Researcher: The target is a helix-turn-helix transcriptional regulator from Eubacteriales, a family best known for binding DNA. Its sequence, possibly a single domain, is: MYQLDYKAMKAKIDSSGMKQKVVAVKAGMKENHLCLILNGKRKCEAGEYISLCKALDIEPGILVKEVKTYEITGES
The binder is a nanobody, numbered straight along the chain rather than by an antibody scheme. The starting design is: QVQLVESGGGLVQAGGSLRLSCAASGFTLSTYNVHWYRQAPGKEREWVAAILSADGSTHYADSVKGRFTISRDNAKNTVYLQMNSLKPEDTAVYYCNVDITYEYRGTEDYWGQGTQVTVSS

Predicted structure:
């Protein structure tokens, strides 16, 4: 199972030279909507994710992370 | 028992190079996205670079793009940050970071102790 890596996406926006407002416009969404996505307070829909990747000129799929079942590691 | 240990920092003249290492224990580093951050005195921690597990792709902050290269050696369970053309502005403590997100439990952040990089003019 995979979900958006909000930390990586925010870092990518911060490194792009575009303000967050400009990125939101290029992705076809309101800035407040993007803000909620980046803070993990709203799910990023597949179309929204693709639009963000296009706005940032990056390949889809590079800003996702695998969700783990807890049973990995922690053994003594 | 998850642990990250950075090494390779030091004092270098402007224009010089250093290679930082982030050695992981207690988990397989290649299955996670690995980030480098840095923090200069009096500043907020700044994202520097990432290597993503999904496709092995690398990503950089604009301030380091073209000068820094992140790479991974899976046999050694280690991520590297090759820093070339160093500037005084690169002076900071460098940290590697892995976030592990668990179903029904949330995200656990893992950081190394940091390694100091000092670039003199």
């Amino acid at each position: 199972m995979y979900q958006l890596d909000y930390k990586a996406m925010k870092a990518k926006i911060d490194s792009s030279g575009m303000k967050q407002k400009v990125v939101a416009v290029k992705a076809g969404m309101k800035e407040n909507h993007l803000c909620l996505i980046l803070n993990g307070k709203r799910k990023c829909e597949a179309g929204e994710y693709i639009s963000l990747c296009k706005a940032l000129d990056i390949e889809p799929g590079i800003l996702v992370k695998e969700v783990k079942t807890y049973e990995i590691t922690g053994e003594s | 028992q998850v642990q990250l240990v950075e090494s390779g920092g030091g004092l270098v003249q402007a224009g010089g190079s250093l290679r930082l290492s982030c050695a992981a224990s207690g988990f397989t580093l290649s299955t996670y996205n690995v980030h480098w951050y840095r923090q200069a005195p009096g500043k907020e921690r700044e994202w520097v670079a990432a290597i993503l597990s999904a496709d092995g792709s690398t990503h950089y902050a604009d301030s380091v793009k073209g000068r820094f290269t992140i790479s991974r050696d899976n046999a050694k369970n280690t991520v590297y940050l090759q820093m070339n053309s160093l500037k005084p502005e690169d002076t900071a403590v460098y940290y590697c970071n892995v976030d592990i997100t668990y179903e029904y439990r949330g995200t656990e952040d893992y950081w190394g102790q940091g390694t100091q990089v000092t670039v003199s003019s």
How does it sit on the target?

Modeller: No placement of it can be trusted, so none of its contacts can be stated. Everything said here about structure or binding comes out of a model; nobody has measured it. The starting design is the first template, and a candidate replaces it only if it is predicted to bind better.

Researcher: Begin in CDR3, the third binding loop. Should Arg105Tyr with Asp109Gly be avoided?

Modeller: Yes, predicted binding drops, and the template stays. The pair swaps a positive side chain for an aromatic one and removes a negative one. Lost charge may matter, but neither the old nor the new placement is reliable enough to show which contacts change.

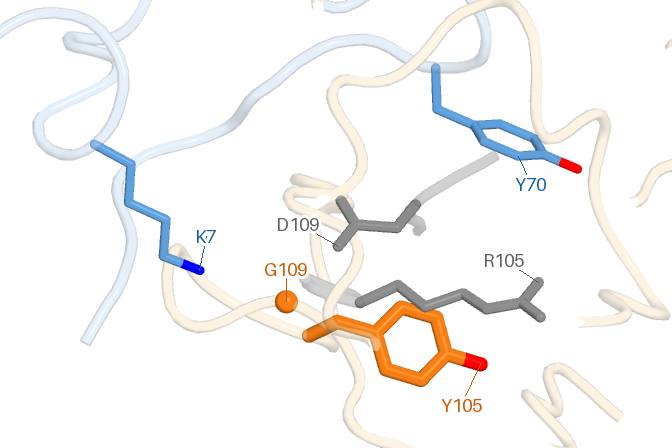
Arg105Tyr and Asp109Gly, old side chains gray and new ones orange, with the target's Lys7 and Tyr70 in blue. Only one of the repeated predictions is pictured each time, with dashes for its possible hydrogen bonds; the description keeps to bonds found in a majority of the models.

Researcher: Does combining His59Trp in CDR2 with Thr101Asp in CDR3 hurt or help binding?

Modeller: It hurts, by prediction, so neither edit is kept. Tryptophan is much bulkier than histidine, and aspartate brings a negative charge where threonine is neutral. Neither residue has a dependable contact before or after, so the blame can't be assigned.

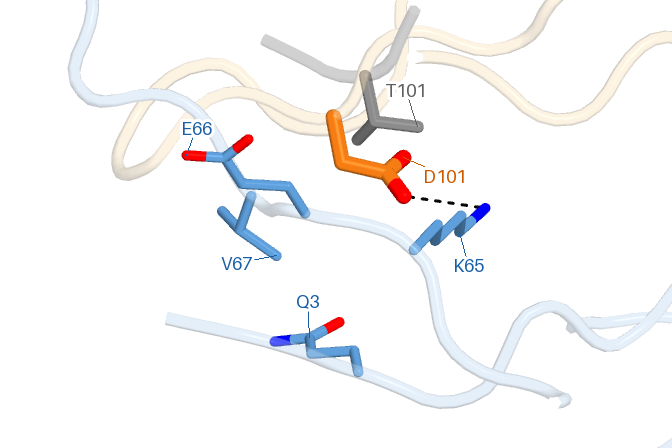
Thr101Asp beside the target's Gln3, Lys65, Glu66 and Val67.

Researcher: Does the CDR3 trio Tyr102Met, Glu103Ser and Asp109Pro affect how the binder binds?

Modeller: It seems to: modelled binding weakens, and the template is unchanged. The candidate gives up an aromatic ring and two acids, and proline also stiffens the backbone. Any of these could contribute, but the contacts are unresolved.

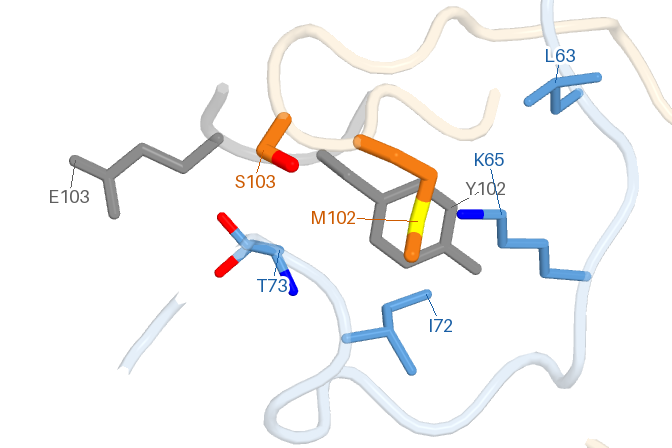
Tyr102Met and Glu103Ser, with the old binder laid onto the new pose, near the target's Leu63, Lys65, Ile72 and Thr73.

Researcher: What affinity change is expected for Tyr32Leu in CDR1 plus Tyr102Ser in CDR3?

Modeller: None to speak of, so the template stands. Two aromatic side chains go, one replaced by a greasy leucine and the other by a small polar serine. Either both changes are tolerated or they offset each other; without a reliable pose, the two can't be told apart.

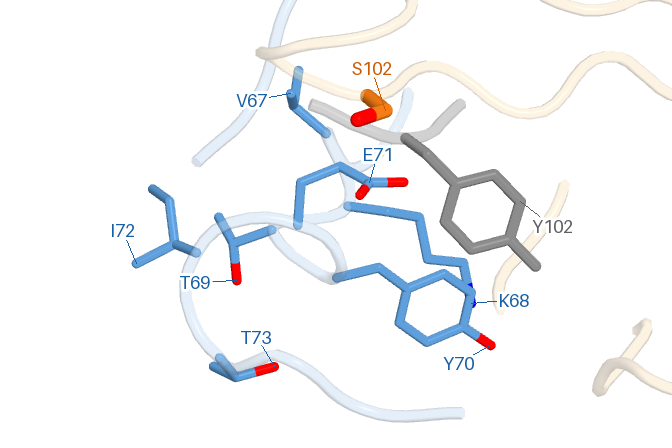
Tyr102Ser with the target's Val67, Lys68, Thr69, Tyr70, Glu71, Ile72 and Thr73.

Researcher: If Tyr32Ile, Thr101Asn and Glu103Tyr were the only differences from the template, would binding remain the same?

Modeller: No, it is predicted to decrease, and none of the three is carried forward. In CDR1, isoleucine replaces an aromatic ring; in CDR3, asparagine is a larger polar residue than threonine, and tyrosine trades a negative charge for a ring. The contacts are unknown on both sides, so the cause stays open.

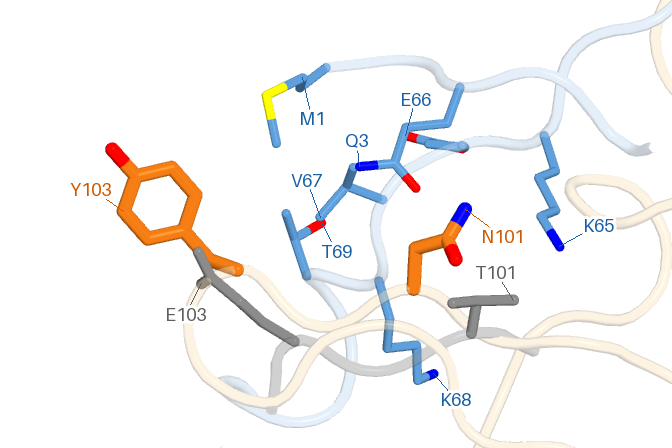
Thr101Asn and Glu103Tyr near the target's Met1, Gln3, Lys65, Glu66, Val67, Lys68 and Thr69.

Researcher: Should Ser57Phe, a lone edit in CDR2, be avoided?

Modeller: Not necessarily; it's predicted to be neutral, and the template keeps its serine. A small polar side chain becomes a large aromatic one at no evident cost, which suggests there is room here. No trusted contact is available to confirm that.

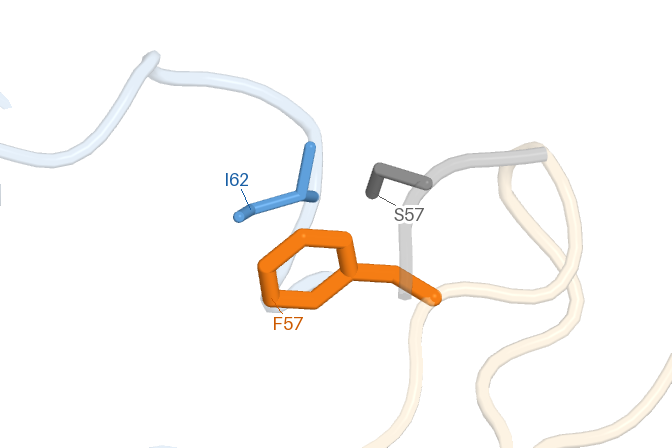
Ser57Phe beside the target's Ile62.

Researcher: Does Thr101Ser, on its own, hurt or help?

Modeller: Neither, according to the model, so threonine stays. Serine keeps the hydroxyl and drops only a methyl group. So mild a change may simply be too small to register, though the contacts at this position are still unresolved.

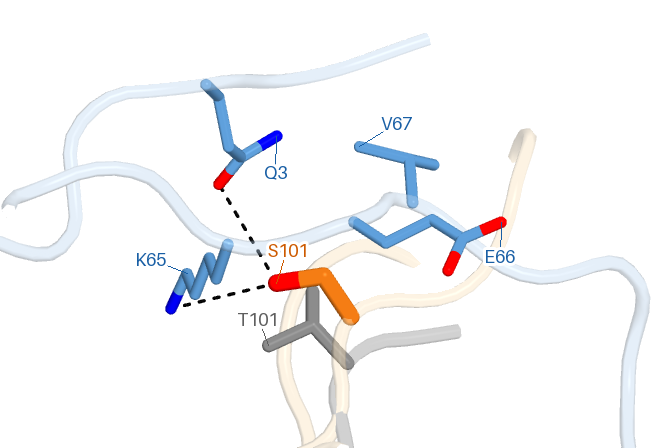
Thr101Ser with the target's Gln3, Lys65, Glu66 and Val67.

Researcher: Does Tyr102Ile alone affect how the binder binds?

Modeller: It doesn't appear to, and the template is unchanged. In the candidate's pose, the new isoleucine packs against the target's Tyr70. Isoleucine stays hydrophobic while losing the ring and hydroxyl, but with no reliable view of the old tyrosine, the contacts can't explain the tie.

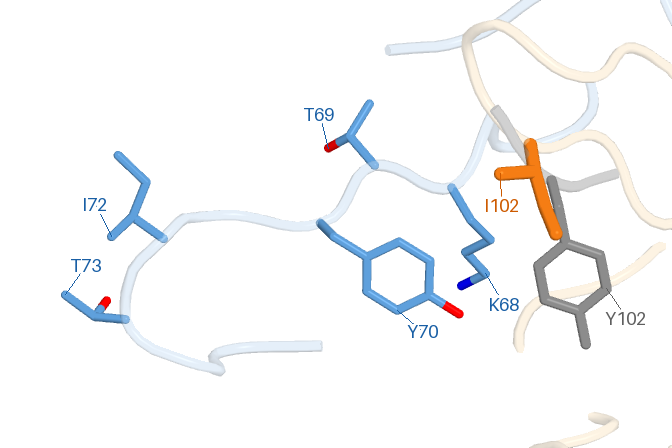
Tyr102Ile near the target's Lys68, Thr69, Tyr70, Ile72 and Thr73.

Researcher: What is the expected affinity change for Thr31Ile in CDR1 with Thr101Pro, Glu103Tyr and Arg105Tyr in CDR3?

Modeller: A decrease, so all four are dropped. The candidate loses two polar threonines and two charged residues, and proline restricts the loop. That is a lot of altered chemistry at once, and with no dependable pose no single edit can be held responsible.

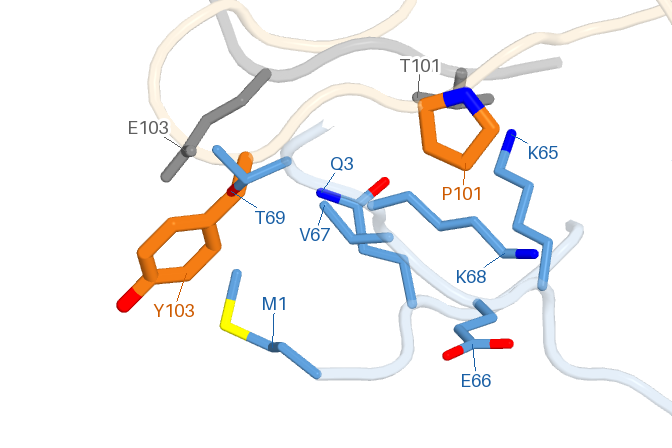
Thr101Pro and Glu103Tyr near the target's Met1, Gln3, Lys65, Glu66, Val67, Lys68 and Thr69.

Researcher: If Asp99Pro in CDR3 were the only difference from the template, would binding remain the same?

Modeller: No, it is predicted to decrease, and the aspartate stays. This edit stands alone, so the loss belongs to it. Proline removes a negative charge and stiffens the backbone; either could be the reason, and no trusted contact decides between them.

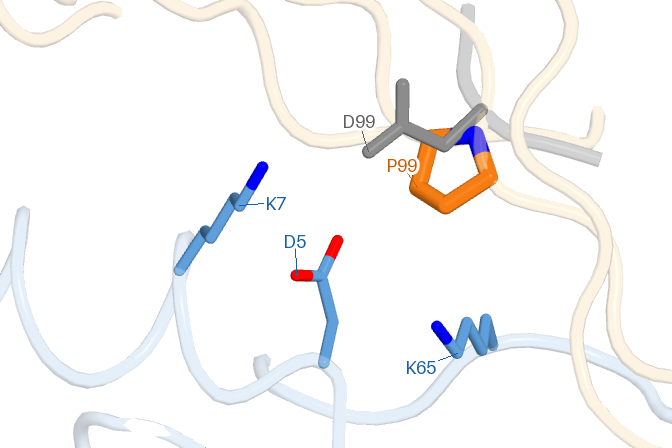
Asp99Pro beside the target's Asp5, Lys7 and Lys65.

Researcher: Should Leu52Met in CDR2 be avoided?

Modeller: No, it boosts predicted binding, and Met52 enters the template. The candidate can be placed, with the methionine packed against the target's Asp5, Ala8 and Leu63. The gain belongs to this edit, but both side chains are hydrophobic, and the old contacts are unknown, so why methionine does better is unclear.

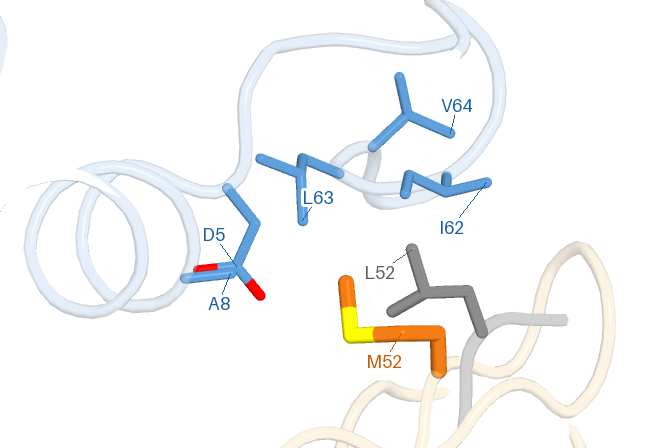
Leu52Met near the target's Asp5, Ala8, Ile62, Leu63 and Val64.

Researcher: On that template, does Ser57Tyr hurt or help?

Modeller: Neither, by prediction, so Ser57 is retained. The serine is only marginally in touch with the target's Ile62, whereas the tyrosine packs against it. Nearby, binder His59 gains a side-chain hydrogen bond to the backbone of Ile62 and packing against Leu63, while binder Asp55 loses its packing on Ile62. The gains and the loss may roughly cancel.

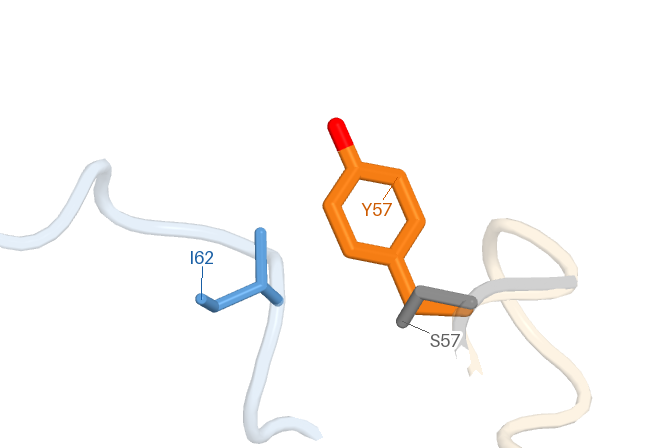
Ser57Tyr beside the target's Ile62.

Researcher: Does Met52His with Ser57Val affect how the binder binds?

Modeller: It seems to: modelled binding weakens greatly, and the template holds. Met52's packing against target Asp5, Ala8 and Leu63, and Ser57's faint contact with Ile62, can no longer be placed with confidence. Histidine is more polar than methionine and may suit this largely hydrophobic spot less well, though the valine could share the blame.

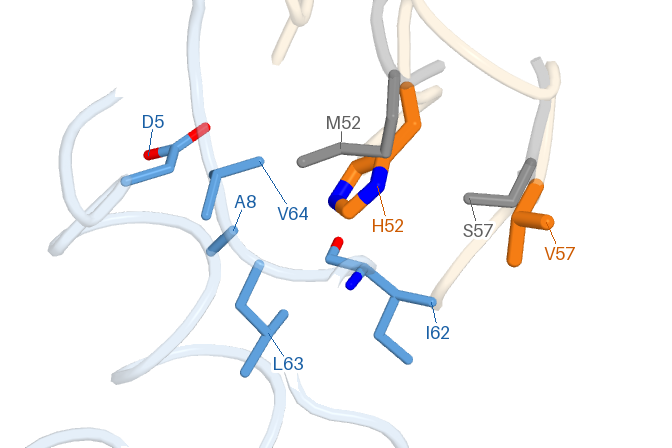
Met52His and Ser57Val near the target's Asp5, Ala8, Ile62, Leu63 and Val64.

Researcher: What change is expected for Phe27Leu and Tyr32Arg in CDR1, Ser57Gly in CDR2 and Asp99Pro in CDR3?

Modeller: A large decrease, so nothing is carried forward. In the template, Tyr32 packs against the target's Lys68, and Asp99 forms salt bridges with Lys7 and Lys65; Phe27 has no lasting contact and Ser57 a marginal one. None of the replacements can be placed reliably. Proline cannot supply Asp99's charge, a likely part of the loss, but the four edits aren't separated.

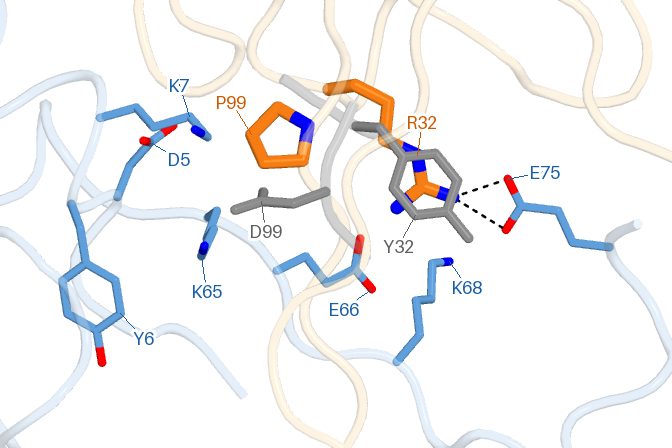
Tyr32Arg and Asp99Pro near the target's Asp5, Tyr6, Lys7, Lys65, Glu66, Lys68 and Glu75.

Researcher: If Tyr32Leu and Asp109Asn were the only differences from the template, would binding remain the same?

Modeller: No, it is predicted to increase, and both edits join the template. Residue 32 moves from packing on the target's Lys68 to packing on Ile72, while residue 109 trades a salt bridge with Lys7 for a marginal contact. Elsewhere on the binder, Val2 now packs against Thr73, Ile100 against Ile72, and Gly26 forms a backbone-to-backbone hydrogen bond with Gly74. Hydrophobic contact around Ile72 may outweigh the lost charge pair, but the edits were made together.

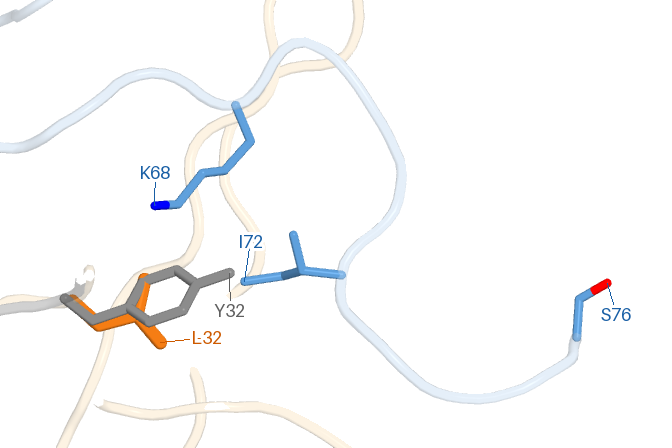
Tyr32Leu near the target's Lys68, Ile72 and Ser76.

Researcher: Should Gly26Arg in CDR1 with Asp99Glu in CDR3 be avoided?

Modeller: Yes, predicted binding drops sharply, and the template stays. Before the edits, Gly26 shares its backbone hydrogen bond with target Gly74, and Asp99 holds a salt bridge with Lys7; afterwards neither residue can be placed. Glutamate keeps the charge, so the trouble may be its extra length, or arginine's bulk where glycine has no side chain.

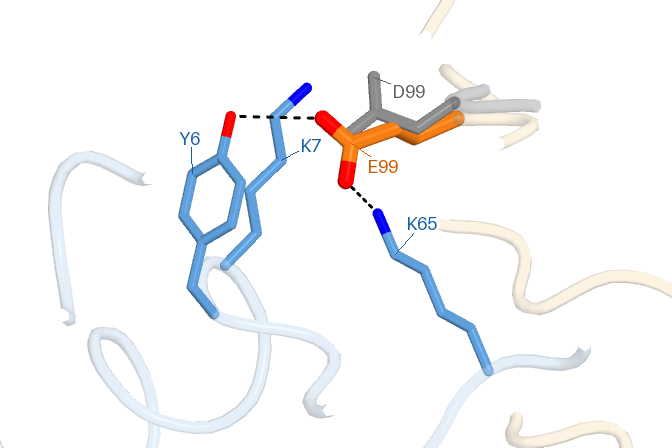
Asp99Glu beside the target's Tyr6, Lys7 and Lys65.

Researcher: Does the set Leu32Ile, Thr101Asp and Glu103Tyr hurt or help?

Modeller: It helps, by prediction, and all three edits enter the template. Ile32 keeps the packing on the target's Ile72. Residue 101 keeps its hydrogen-bonded backbone pairing with Lys68 and its packing on Lys65 and Val67; its hydrogen bond to Lys65 gives way to a salt bridge, and it gains a hydrogen bond to Gln3. Tyr103 keeps the glutamate's backbone pairing with Lys68 and adds packing on Met1 and Val67.

Elsewhere, binder Phe27 gains packing on Ile72, Tyr102 loses its packing on Tyr70, and Glu108 no longer sits near the like-charged Glu71. Opposite charges at Asp101 and Lys65 may help, yet Thr101Asp and Glu103Tyr each appeared in weaker candidates earlier, so their value seems to depend on the surroundings.

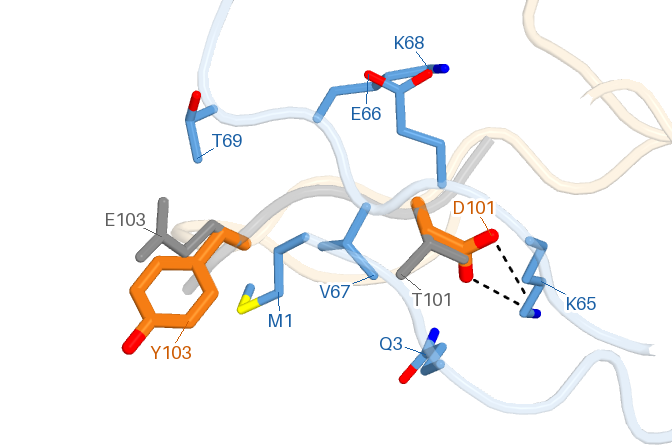
Thr101Asp and Glu103Tyr near the target's Met1, Gln3, Lys65, Glu66, Val67, Lys68 and Thr69.

Researcher: Does Met52Leu with Ser57Tyr affect how the binder binds?

Modeller: It seems to: modelled binding weakens greatly, and neither edit is kept. Leu52 retains packing on the target's Leu63 but loses Asp5 and Ala8. Tyr57 packs against Ile62, where serine made only marginal contact, and binder Asp101 loses its hydrogen bond to Gln3. The shorter reach into the Ala8 region may contribute, but these modest changes don't fully explain so large a fall.

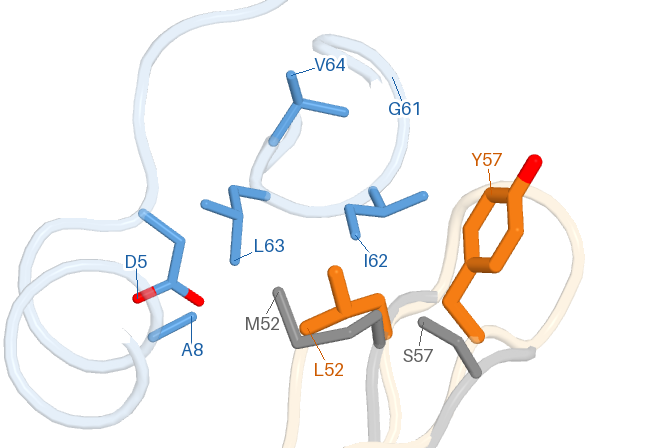
Met52Leu and Ser57Tyr near the target's Asp5, Ala8, Gly61, Ile62, Leu63 and Val64.

Researcher: What is the expected affinity change for Met52Leu and Asp55Val in CDR2 with Asp101Thr and Asn109Glu in CDR3?

Modeller: An increase, and all four edits are carried forward. Leu52 this time packs against both Ala8 and Leu63 of the target, losing only Asp5. Val55 packs on Ile62, where aspartate had slight contact with Gly61 and Ile62. Thr101 gives up the salt bridge with Lys65 and the hydrogen bond to Gln3, but hydrogen-bonds to Lys65 and keeps its packing and backbone pairing. Glu109 forms a salt bridge with Lys7, which asparagine could not.

Binder Tyr102 also regains packing on Tyr70, while Phe27 loses Thr73. The new charge pair and the greasier contact at Ile62 are plausible sources of the gain, but their shares are unknown.

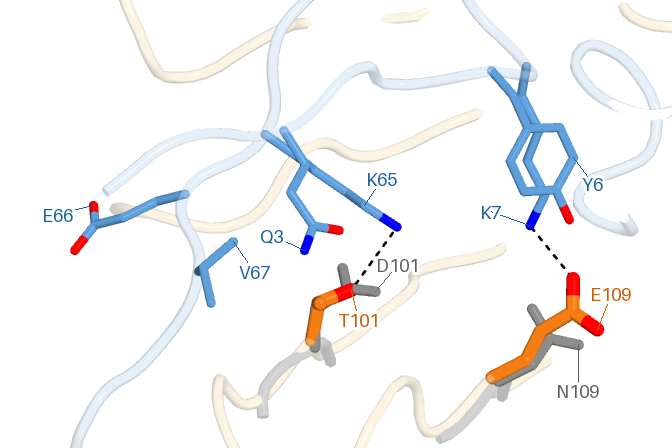
Asp101Thr and Asn109Glu near the target's Gln3, Tyr6, Lys7, Lys65, Glu66 and Val67.

Researcher: So which design is the overall best?

Modeller: This last one. It is predicted to bind far better than the starting design, and its modelled interface is confident. It differs from the start by Tyr32Ile, Asp55Val, Glu103Tyr and Asp109Glu; positions 52 and 101 are back to their original leucine and threonine. The final sequence is: QVQLVESGGGLVQAGGSLRLSCAASGFTLSTINVHWYRQAPGKEREWVAAILSAVGSTHYADSVKGRFTISRDNAKNTVYLQMNSLKPEDTAVYYCNVDITYYYRGTEEYWGQGTQVTVSS

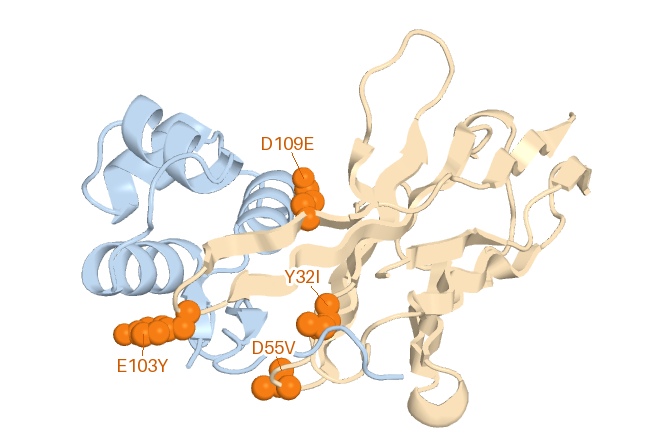
The whole final complex, target pale blue and binder pale orange, with the side chains that differ from the start as orange spheres.

Researcher: What, then, does this target want from a binder?

Modeller: The predictions favor acids facing the target's lysines. Asp99 bridges Lys7 and Lys65, and replacing it with proline alone weakens predicted binding; glutamate there appears only in a much weaker pair. At 109, glutamate pairs with Lys7 in the best design, although asparagine also featured in an improvement, so that charge looks useful rather than essential. Arg105 offers the opposite charge to Glu71, and both candidates that replaced it with tyrosine fared worse, always alongside other edits.

They also favor hydrophobic side chains in two places. Near Ile72, leucine or isoleucine at 32 works in the improved templates, while arginine appears only in a much weaker set. In CDR2, residue 52 should be hydrophobic to pack around Ala8 and Leu63: methionine and leucine both succeed, depending on their neighbors, and histidine appears in a steep loss. Val55 adds contact with Ile62, though it was never tested alone.

Position 101 suits a small polar residue that reaches Lys65: threonine serves well, serine ties with it, and aspartate's results depend on context. Tyr103 can pack against Met1, but only some backgrounds reward it. Position 57 gains little from added aromatic bulk. Asn33 and His35, which both hydrogen-bond to Asp5 in the final model, were never varied, so keeping them is a cautious choice, not a tested rule.

What to avoid, on these predictions, is proline at 99, and with less certainty a polar or positively charged residue where the target offers a hydrophobic patch.